Sequence changes in a minibinder against spermidine acetyltransferase from Bacilli

Target sequence: MPYNIEIKAVATDNFFECIKLEVAESQKSFVASNVFTIAQSYVDKSLIPYAICDENTVVGLAALEYNSVDKHWITRFMIGEKFQGKGYGRQAMQKLIELQAKHDDCERIRLSVVPENNGAITFYEKTGFAMTDEVIDGELVMELLLDKKIFA

Starting binder: MRRFRFRATGRNQKRDMARIFRALLPYLKPRGGVSDDVIEMLRRLFPTDPENALRMVLRILFENE

In silico complex, binder last:
């Protein structure tokens, strides 16, 4: 059964729920905390954090990035430990891809992943991301090519 | 140009947390009600518990907006 996922900008009404979310202890080496992500977005305006919501419940956090050099990235993506394994990640990722795809100049979306995080790599591949040859700071870069031909 | 990525572990995360923490402190003064004593307490907390220090800074910023 699909959830009613809504992607909301982080704001006062969801901020405290966002910073309470944690991944499993075994996953903490793979992803920055939500506190760090939101703090980074405050001083780096190219990075915009989003609460992943199921109705009134925050189940995850993402951050989307754009600048004229790096273009479109999903820079952070997490589902809180107690919400994992329920299908939230797949539905949230589809909504995030749709949000980035609204930009006229978005021909691809990139992300990076710690090589040891096989679960995330498998998840991203099932979502349609493919490994590239690029490595940034020890992380593997994956990309999703968007089909924009129908607009021409 | 290469993008800088933060991981949950490693010395780079702690260094980047320090940069972000220092960049956020000036924003606290215009919020009113935030005294120099609170800012000094946060500076003392950061080395021992950087995640919690950032959490407290963010709470101040979001609660006053």
């Amino acid at each position: 059964m699909p959830y009613n996922i809504e992607i909301k900008a982080v704001a006062t009404d969801n901020f405290f729920e966002c910073i309470k979310l944690e991944v499993a202890e075994s996953q903490k080496s793979f992803v920055a905390s939500n506190v760090f992500t939101i703090a980074q977005s405050y001083v780096d305006k190219s990075l915009i954090p989003y609460a992943i919501c199921d109705e009134n419940t925050v189940v995850g956090l993402a951050a989307l990035e754009y600048n004229s050099v790096d273009k479109h990235w999903i820079t952070r993506f997490m589902i809180g430990e107690k919400f994992q394994g329920k299908g939230y990640g797949r539905q949230a990722m589809q909504k995030l891809i749709e949000l980035q795809a609204k930009h006229d100049d978005c021909e691809r979306i990139r992300l990076s992943v710690v090589p040891e995080n096989n679960g995330a790599i498998t998840f991203y591949e099932k979502t349609g991301f493919a490994m590239t040859d690029e490595v940034i700071d020890g992380e593997l870069v994956m990309e999703l090519l968007l089909d924009k031909k129908i607009f021409a | 140009m290469r993008r800088f990525r933060f991981r949950a572990t490693g010395r780079n995360q702690k260094r980047d947390m320090a940069r972000i923490f220092r960049a956020l402190l000036p924003y606290l003064k215009p919020r009113g009600g935030v005294s120099d004593d609170v800012i000094e307490m946060l500076r003392r907390l950061f080395p021992t518990d950087p995640e919690n220090a950032l959490r407290m800074v963010l709470r101040i910023l979001f609660e006053n907006e």

All structures and effects on binding described here are computed, not measured.

Mutant 1. p.Met1Leu/p.Arg2Tyr/p.Leu24Trp is made on the starting binder, the current lead. In its N-terminal loop, Met1 grazes target Val69 and Arg2 forms a salt bridge with target Glu134; Leu24, in helix 1, rests on target Ala39, Tyr42 and Val43. The mutant underperforms severely in silico. No reliable pose emerges, perhaps because tryptophan crowds the helical surface or the salt bridge is forfeited.

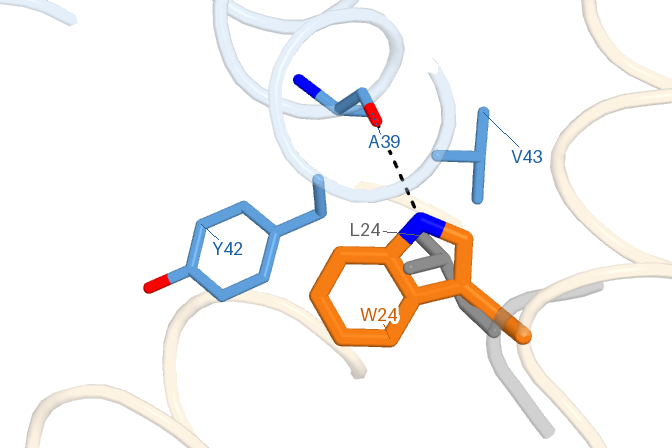
Binder p.Leu24Trp beside target Ala39, Tyr42 and Val43, with the old side chain gray, the new one orange and target residues blue. Each close-up shows one of several predicted models, with close polar atoms joined by dashes; some don't hold up in repeat predictions, and the text doesn't count them.

Mutant 2. p.Arg31Lys/p.Leu58Val alters a loop arginine that brushes target Tyr42 and a helix 3 leucine lying against target Phe15, Val35, Ile38 and Ala39. The pair is predicted to be harmful. Lys31 remains peripheral, while Val58 misses target Ile38, and hydrogen bonds to target Ile19 and Thr12 disappear. Valine is probably too short to fill this hydrophobic patch.

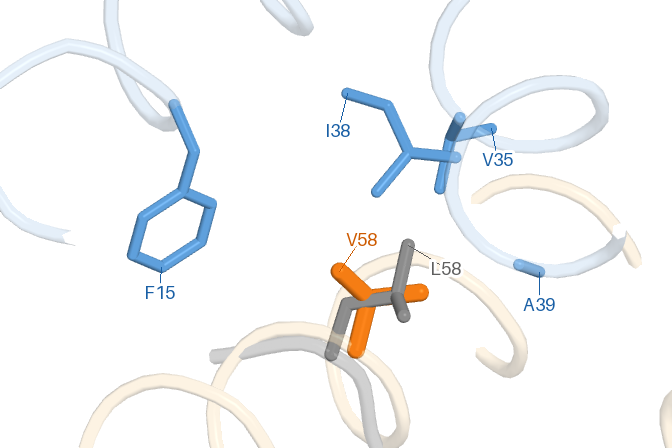
Binder p.Leu58Val with target Phe15, Val35, Ile38 and Ala39.

Mutant 3. In p.Arg5Pro/p.Phe6Arg/p.Ile20Leu, the original loop residue Arg5 contacts target Trp73 and Thr75, Phe6 contacts target Phe36, Gln40 and Arg76, and Ile20 of helix 1 covers target Phe36, Ala39 and Gln40. The combination is predicted to be harmless, with no clear gain, and the current lead stands. Arg6 forms salt bridges with target Glu65 and Asp70, Pro5 makes a backbone hydrogen bond to target Gln40, and Leu20 keeps the same partners. New polar contacts may simply offset those surrendered.

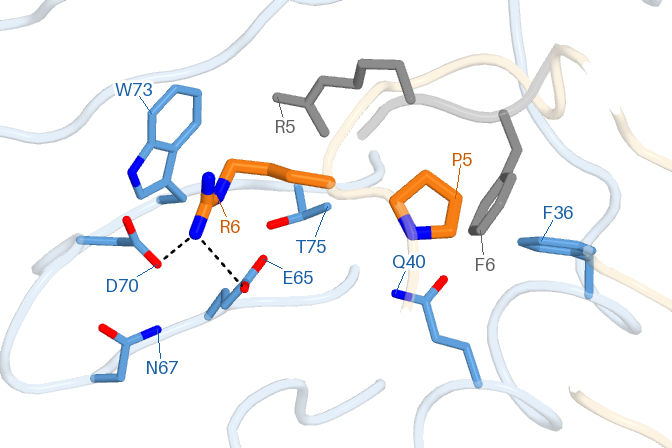
Binder p.Phe6Arg and p.Arg5Pro near target Gln40, Glu65, Asp70 and Trp73, with the earlier binder overlaid on the new pose.

Mutant 4. p.Phe4Asn/p.Glu65Asn replaces two loop residues that only skim the target, at Asp137 and Thr12 respectively. In silico, the mutant is level with the current lead and is not adopted. Asn4 hydrogen-bonds to target Glu65 and the binder's Phe6 backbone to target Gln40, but packing on target Trp73 and Phe36 is lost, apparently an even exchange.

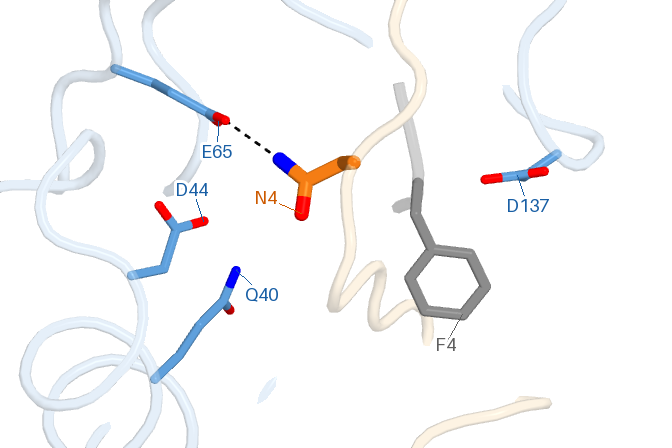
Binder p.Phe4Asn with target Gln40, Asp44, Glu65 and Asp137.

Mutant 5. p.Ile20Ala/p.Leu54Ile changes the isoleucine over target Phe36, Ala39 and Gln40, and a helix 3 leucine in faint contact with target Val35 and Ala39. The result is predicted to be very harmful, with no dependable pose. Alanine would leave a hydrophobic gap, although a β-branched residue at binder position 54 could also disturb the helix.

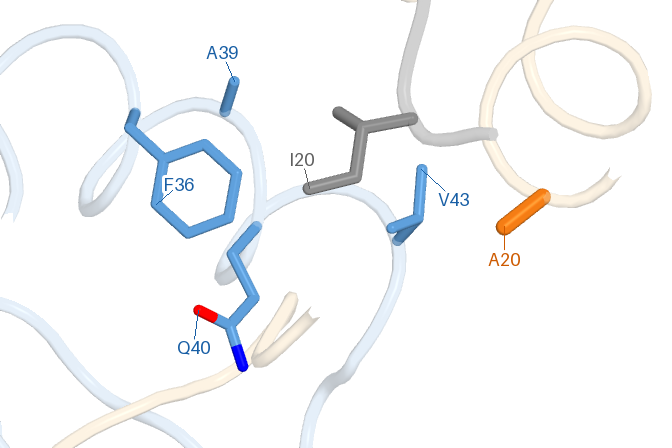
Binder p.Ile20Ala, overlaid on the earlier pose, with target Phe36, Ala39, Gln40 and Val43.

Mutant 6. p.Arg3Gln/p.Leu24Arg/p.Phe62Thr involves Arg3, which lightly touches target Glu65 and Asp70, Leu24 on its hydrophobic patch, and Phe62 of helix 3, which meets target Val10, Ala11, Thr12, Phe15 and Ile38. This mutant falls far below the current lead in silico. It cannot be placed with confidence, plausibly because two nonpolar contact residues become polar at once.

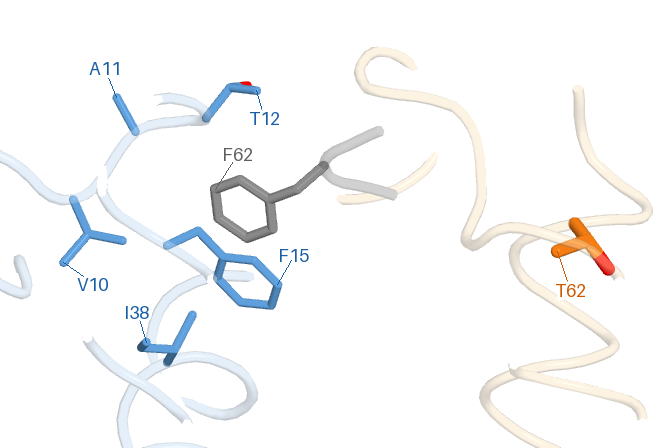
Binder p.Phe62Thr, overlaid on the earlier pose, with target Val10, Ala11, Thr12, Phe15 and Ile38.

Mutant 7. p.Ile20Ser/p.Leu61Trp again replaces Ile20, along with the helix 3 leucine that leans on target Tyr42. It underperforms in silico. Ser20 retains only target Ala39, Trp61 finds no additional partner, and binder Leu24 slips off target Val43. A small polar side chain seems a poor cover for target Phe36.

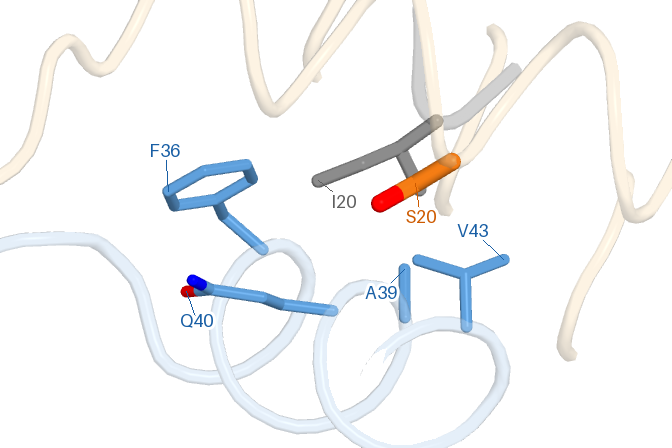
Binder p.Ile20Ser with target Phe36, Ala39, Gln40 and Val43.

Mutant 8. p.Phe6Arg/p.Arg7Thr/p.Phe62Ile changes Phe6 on target Phe36, Gln40 and Arg76, Arg7 on target Glu139, and Phe62 in the patch around target Phe15. The mutant outperforms the current lead in silico and replaces it. Arg6 pairs with target Glu65 and Asp70 and lies on target Trp73. Thr7 contacts target Ile136 and Glu139 and makes a backbone hydrogen bond to target Arg76, while Ile62 stays against target Ala11, Thr12 and Phe15. Charge complementarity may contribute, but Arg6 brings no net gain in mutant 3, so it cannot take sole credit.

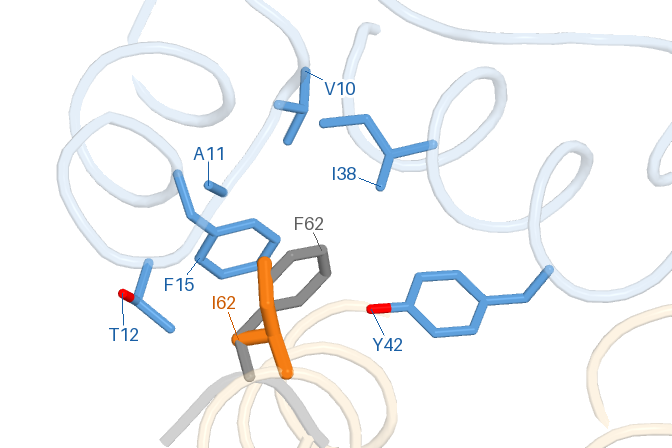
Binder p.Phe62Ile with target Val10, Ala11, Thr12, Phe15 and Ile38.

Mutant 9. p.Leu24Lys/p.Leu54Ile substitutes leucines that now touch target Tyr42 and Val43, and target Ala39, respectively. A strongly harmful effect is predicted, and no credible pose is found. A charge on the nonpolar patch is a likely cause, but Ile54 also appears in mutant 5 and remains suspect.

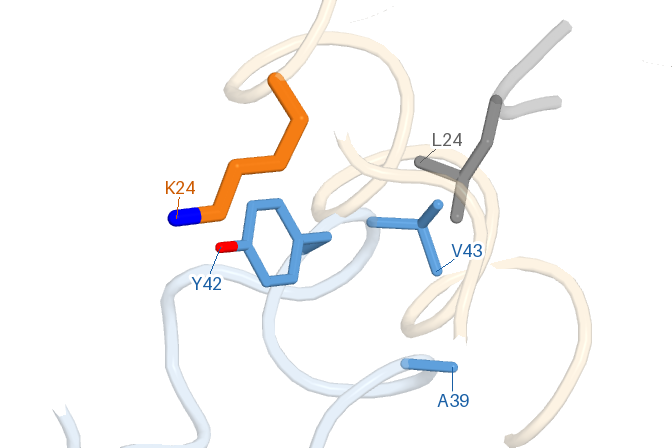
Binder p.Leu24Lys, overlaid on the earlier pose, with target Ala39, Tyr42 and Val43.

Mutant 10. In p.Ala8Gly/p.Gln13Arg/p.Ile20Leu, the loop backbone at Ala8 starts out hydrogen-bonded to target Ala32, Arg76, Ser112 and Glu139. Gln13 of helix 1 touches target Phe36, and Ile20 now extends to target Val43. The set is predicted to be harmful. Gly8 loses those bonds, Arg13 leaves target Phe36 and merely grazes target Lys28, and Leu20 misses target Val43. Any of these losses could matter.

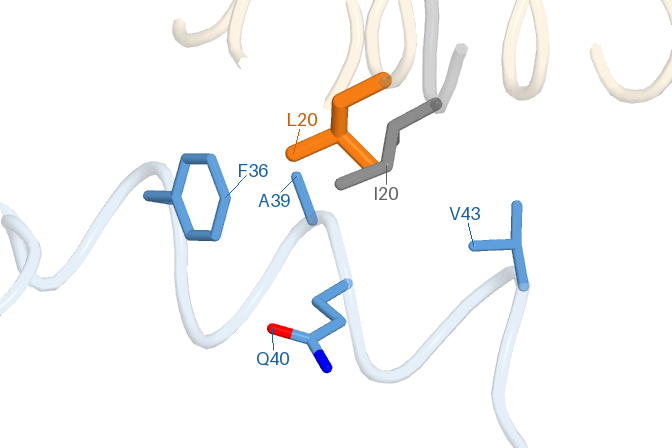
Binder p.Ile20Leu with target Phe36, Ala39, Gln40 and Val43.

Mutant 11. p.Ala8Gly/p.Met17Glu/p.Leu61Phe affects the hydrogen-bonded Ala8, the helix 1 methionine on target Phe36, and Leu61 on target Tyr42. In silico it underperforms by a wide margin, leaving the pose uncertain. A carboxylate against an aromatic face may be costly, as may extra bulk at binder position 61.

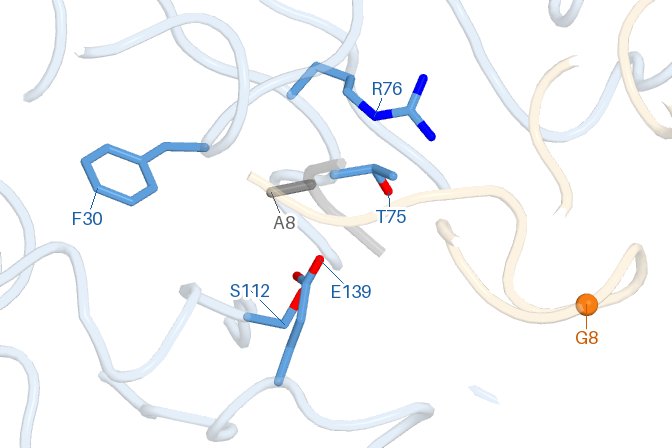
Binder p.Ala8Gly, overlaid on the earlier pose, with target Arg76, Ser112 and Glu139.

Mutant 12. p.Arg11Met/p.Leu58Met exchanges a loop arginine at the fringe of target Asp137 and Gly138, and the leucine spanning target Phe15, Val35, Ile38, Ala39 and Tyr42. These changes are predicted to be harmful. Met11 settles on target Asp137, but Met58 loses target Val35 and Ile38. Taken with mutant 2, this suggests that the patch selects leucine's shape as well as its hydrophobicity.

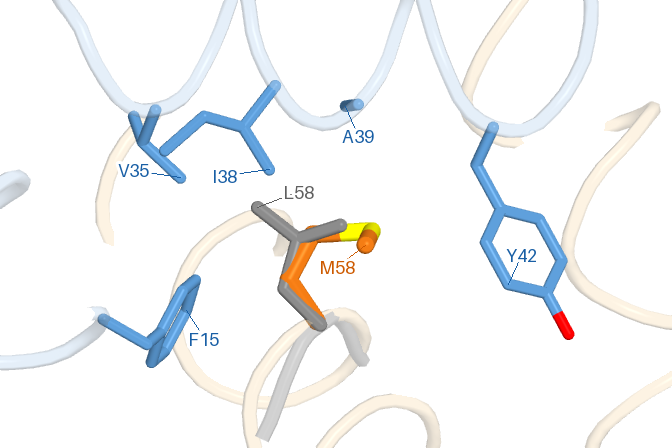
Binder p.Leu58Met with target Phe15, Val35, Ile38, Ala39 and Tyr42.

Mutant 13. p.Gln13Trp/p.Met17Gln changes two helix 1 residues, both in contact with target Phe36. The pair is predicted to be helpful, and the mutant becomes the current lead. Trp13 spreads across target Ala32, Ser33 and Phe36, and Gln17 keeps its contact. Binder Arg11 gains a salt bridge to target Glu116 and binder Asn12 a hydrogen bond to target Asp137, although binder Arg6 releases target Asp70. The broad indole ring probably covers this surface better than glutamine, but its effect is not isolated.

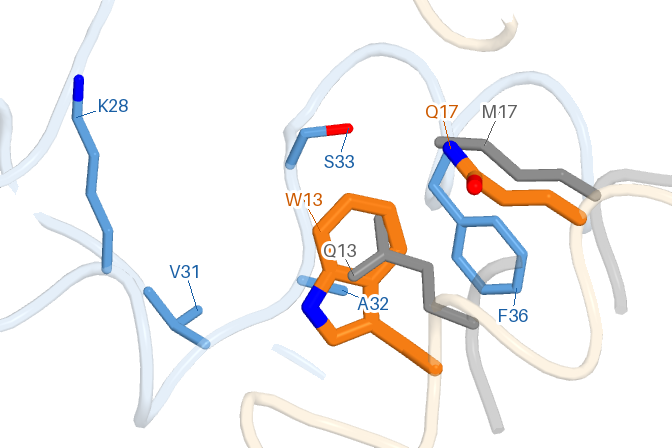
Binder p.Gln13Trp and p.Met17Gln with target Ala32, Ser33 and Phe36.

Mutant 14. p.Ala8Gly/p.Gly10Ala/p.Val57Ala alters two loop residues whose backbones hydrogen-bond to target Arg76 and Phe30, respectively, and a helix 3 valine with no stable target contact. It outperforms the current lead in silico, and all three changes are carried forward. Gly8 preserves the bond to target Arg76. Ala10 sits against target Phe30 and makes a backbone hydrogen bond to target Glu139, while Ala57 stays clear of the target. The added methyl at binder position 10 may seat the loop better. Gly8, also present in mutants 10 and 11, is evidently tolerated in this context.

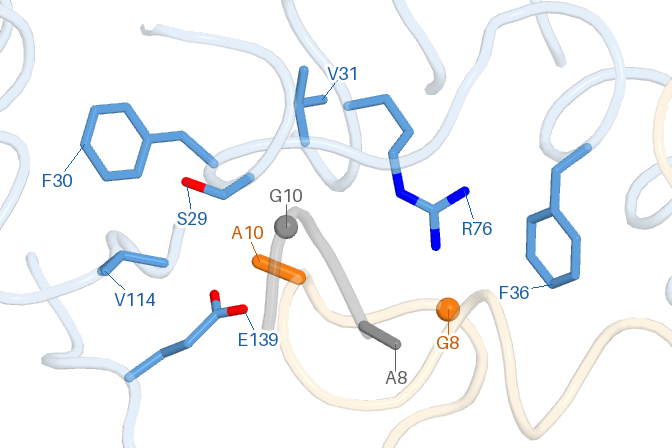
Binder p.Gly10Ala and p.Ala8Gly with target Phe30, Arg76 and Glu139.

Mutant 15. In p.Ala23Ile/p.Tyr27Arg/p.Glu65Tyr, the helix 1 residues Ala23 and Tyr27 initially touch target Val43, and both Tyr27 and the binder's terminal Glu65 hydrogen-bond to target Tyr42. The mutant underperforms in silico. Ile23 adds no partner, Arg27 keeps the hydrogen bond but leaves target Val43, and Tyr65 disengages. Thinner coverage of this end of the target helix may be responsible, together with binder Thr7 losing target Gln40 and Arg76.

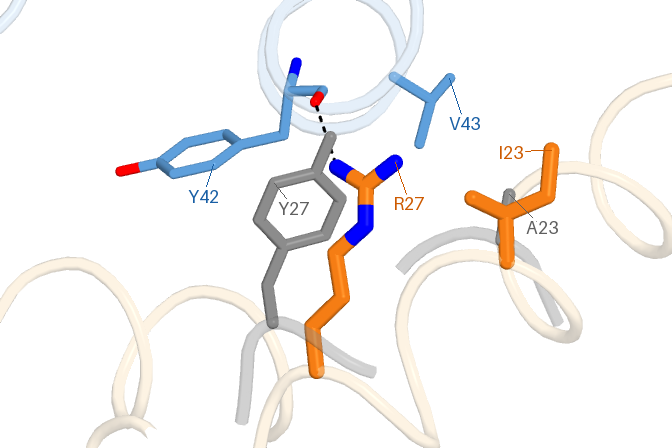
Binder p.Tyr27Arg and p.Ala23Ile with target Tyr42 and Val43.

Mutant 16. p.Met1Arg/p.Thr9Ala/p.Trp13Arg replaces Met1, which now has no lasting target contact, the loop residue Thr9 on target Glu139, and Trp13 on target Ala32, Ser33 and Phe36. The prediction is that this is highly harmful. No trustworthy pose results, and removal of the indole is a plausible contributor.

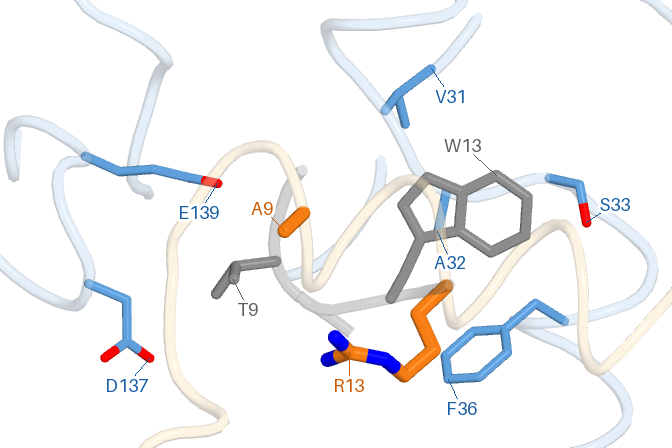
Binder p.Trp13Arg and p.Thr9Ala, overlaid on the earlier pose, with target Ala32, Ser33, Phe36 and Glu139.

Mutant 17. p.Trp13Arg/p.Arg55Leu/p.Leu61Phe combines replacement of the same tryptophan with changes to helix 3, where Arg55 lies on target Ile19 and Val35 and Leu61 on target Tyr42. The mutant greatly underperforms in silico. Leu55 adds target Phe15 and Phe61 keeps its partner, but Arg13 detaches, and the binder loop loses contacts with target Phe30, Gln40 and Arg76. Trp13 may therefore help hold the neighboring loop in place.

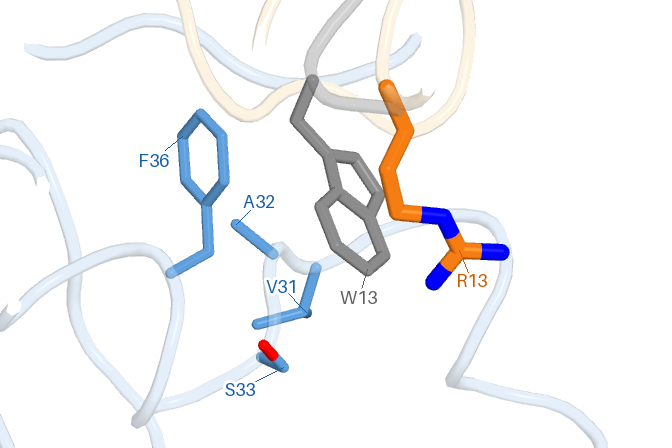
Binder p.Trp13Arg with target Val31, Ala32, Ser33 and Phe36.

Mutant 18. p.Met1Arg/p.Leu24Gln changes the unengaged Met1 and the leucine on target Tyr42 and Val43. It is predicted to be severely harmful. Neither new residue holds a target contact, the binder shifts, and binder Tyr27 and Glu65 lose interactions with target Tyr42. This fits a need for a medium-sized nonpolar residue at binder position 24, although Arg1 may share the blame.

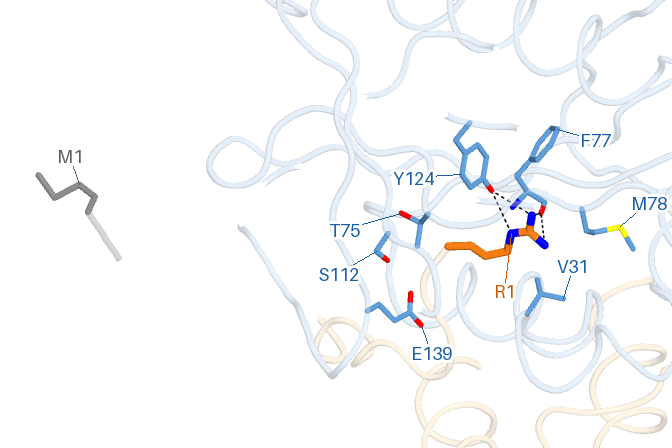
Binder p.Met1Arg near target Val31, Thr75, Phe77 and Glu139, with the earlier binder overlaid on the new pose.

Mutant 19. p.Thr9Ala/p.Trp13Arg removes the side chains contacting target Glu139 and target Ala32, Ser33 and Phe36, this time retaining Met1. It underperforms the current lead in silico. The pose moves, and the Ala9 backbone hydrogen-bonds to target Ala32, Arg76 and Glu139, but Arg13 finds no stable partner. Those bonds apparently do not compensate for the lost packing. The deficit is smaller than in mutant 16, implying a separate cost of Arg1 that the contacts do not explain.

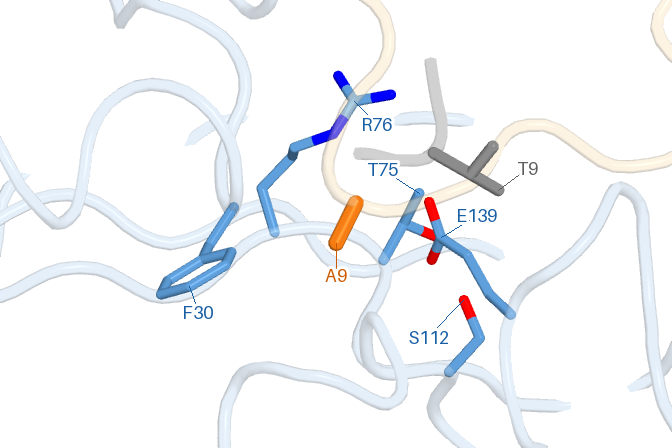
Binder p.Thr9Ala near target Arg76, Ser112 and Glu139, with the earlier binder overlaid on the new pose.

The best design overall is mutant 14, which carries p.Phe6Arg/p.Arg7Thr/p.Ala8Gly/p.Gly10Ala/p.Gln13Trp/p.Met17Gln/p.Val57Ala/p.Phe62Ile. It far outperforms the starting binder in silico, and its interface is modelled with confidence.

Final sequence: MRRFRRTGTARNWKRDQARIFRALLPYLKPRGGVSDDVIEMLRRLFPTDPENALRMALRILIENE

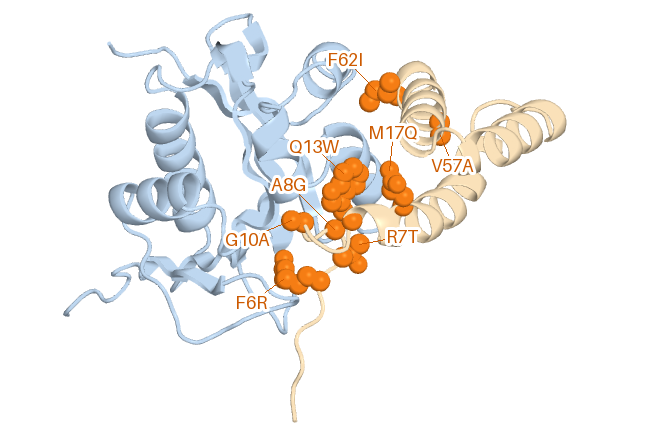
The whole final complex, with the target pale blue, the binder pale orange and side chains that differ from the start as orange spheres.

The predictions favor a binder that covers the target helix from Val35 to Val43, and nearby Phe15, with well-fitted nonpolar side chains. On the binder, this means isoleucine at 20, leucine at 24, 58 and 61, and a hydrophobic residue such as isoleucine at 62. Tryptophan at 13 is favored over target Ala32, Ser33 and Phe36, and binder Tyr27 and Glu65 add hydrogen bonds to target Tyr42. The binder's N-terminal loop supplies a more polar contact area: Arg6 pairs with target Glu65, and small residues at 7 to 10 fit against target Phe30, Arg76 and Glu139, partly through backbone hydrogen bonds.

The predictions disfavor, on the binder, small residues at 20, polar, charged or bulky ones at 24, valine or methionine at 58, aromatic rings at 61, and arginine at 1 or 13. Isoleucine at 54, glutamate at 17 and threonine at 62 also warrant caution. Because the changes are tested in groups, most of these preferences remain inferences.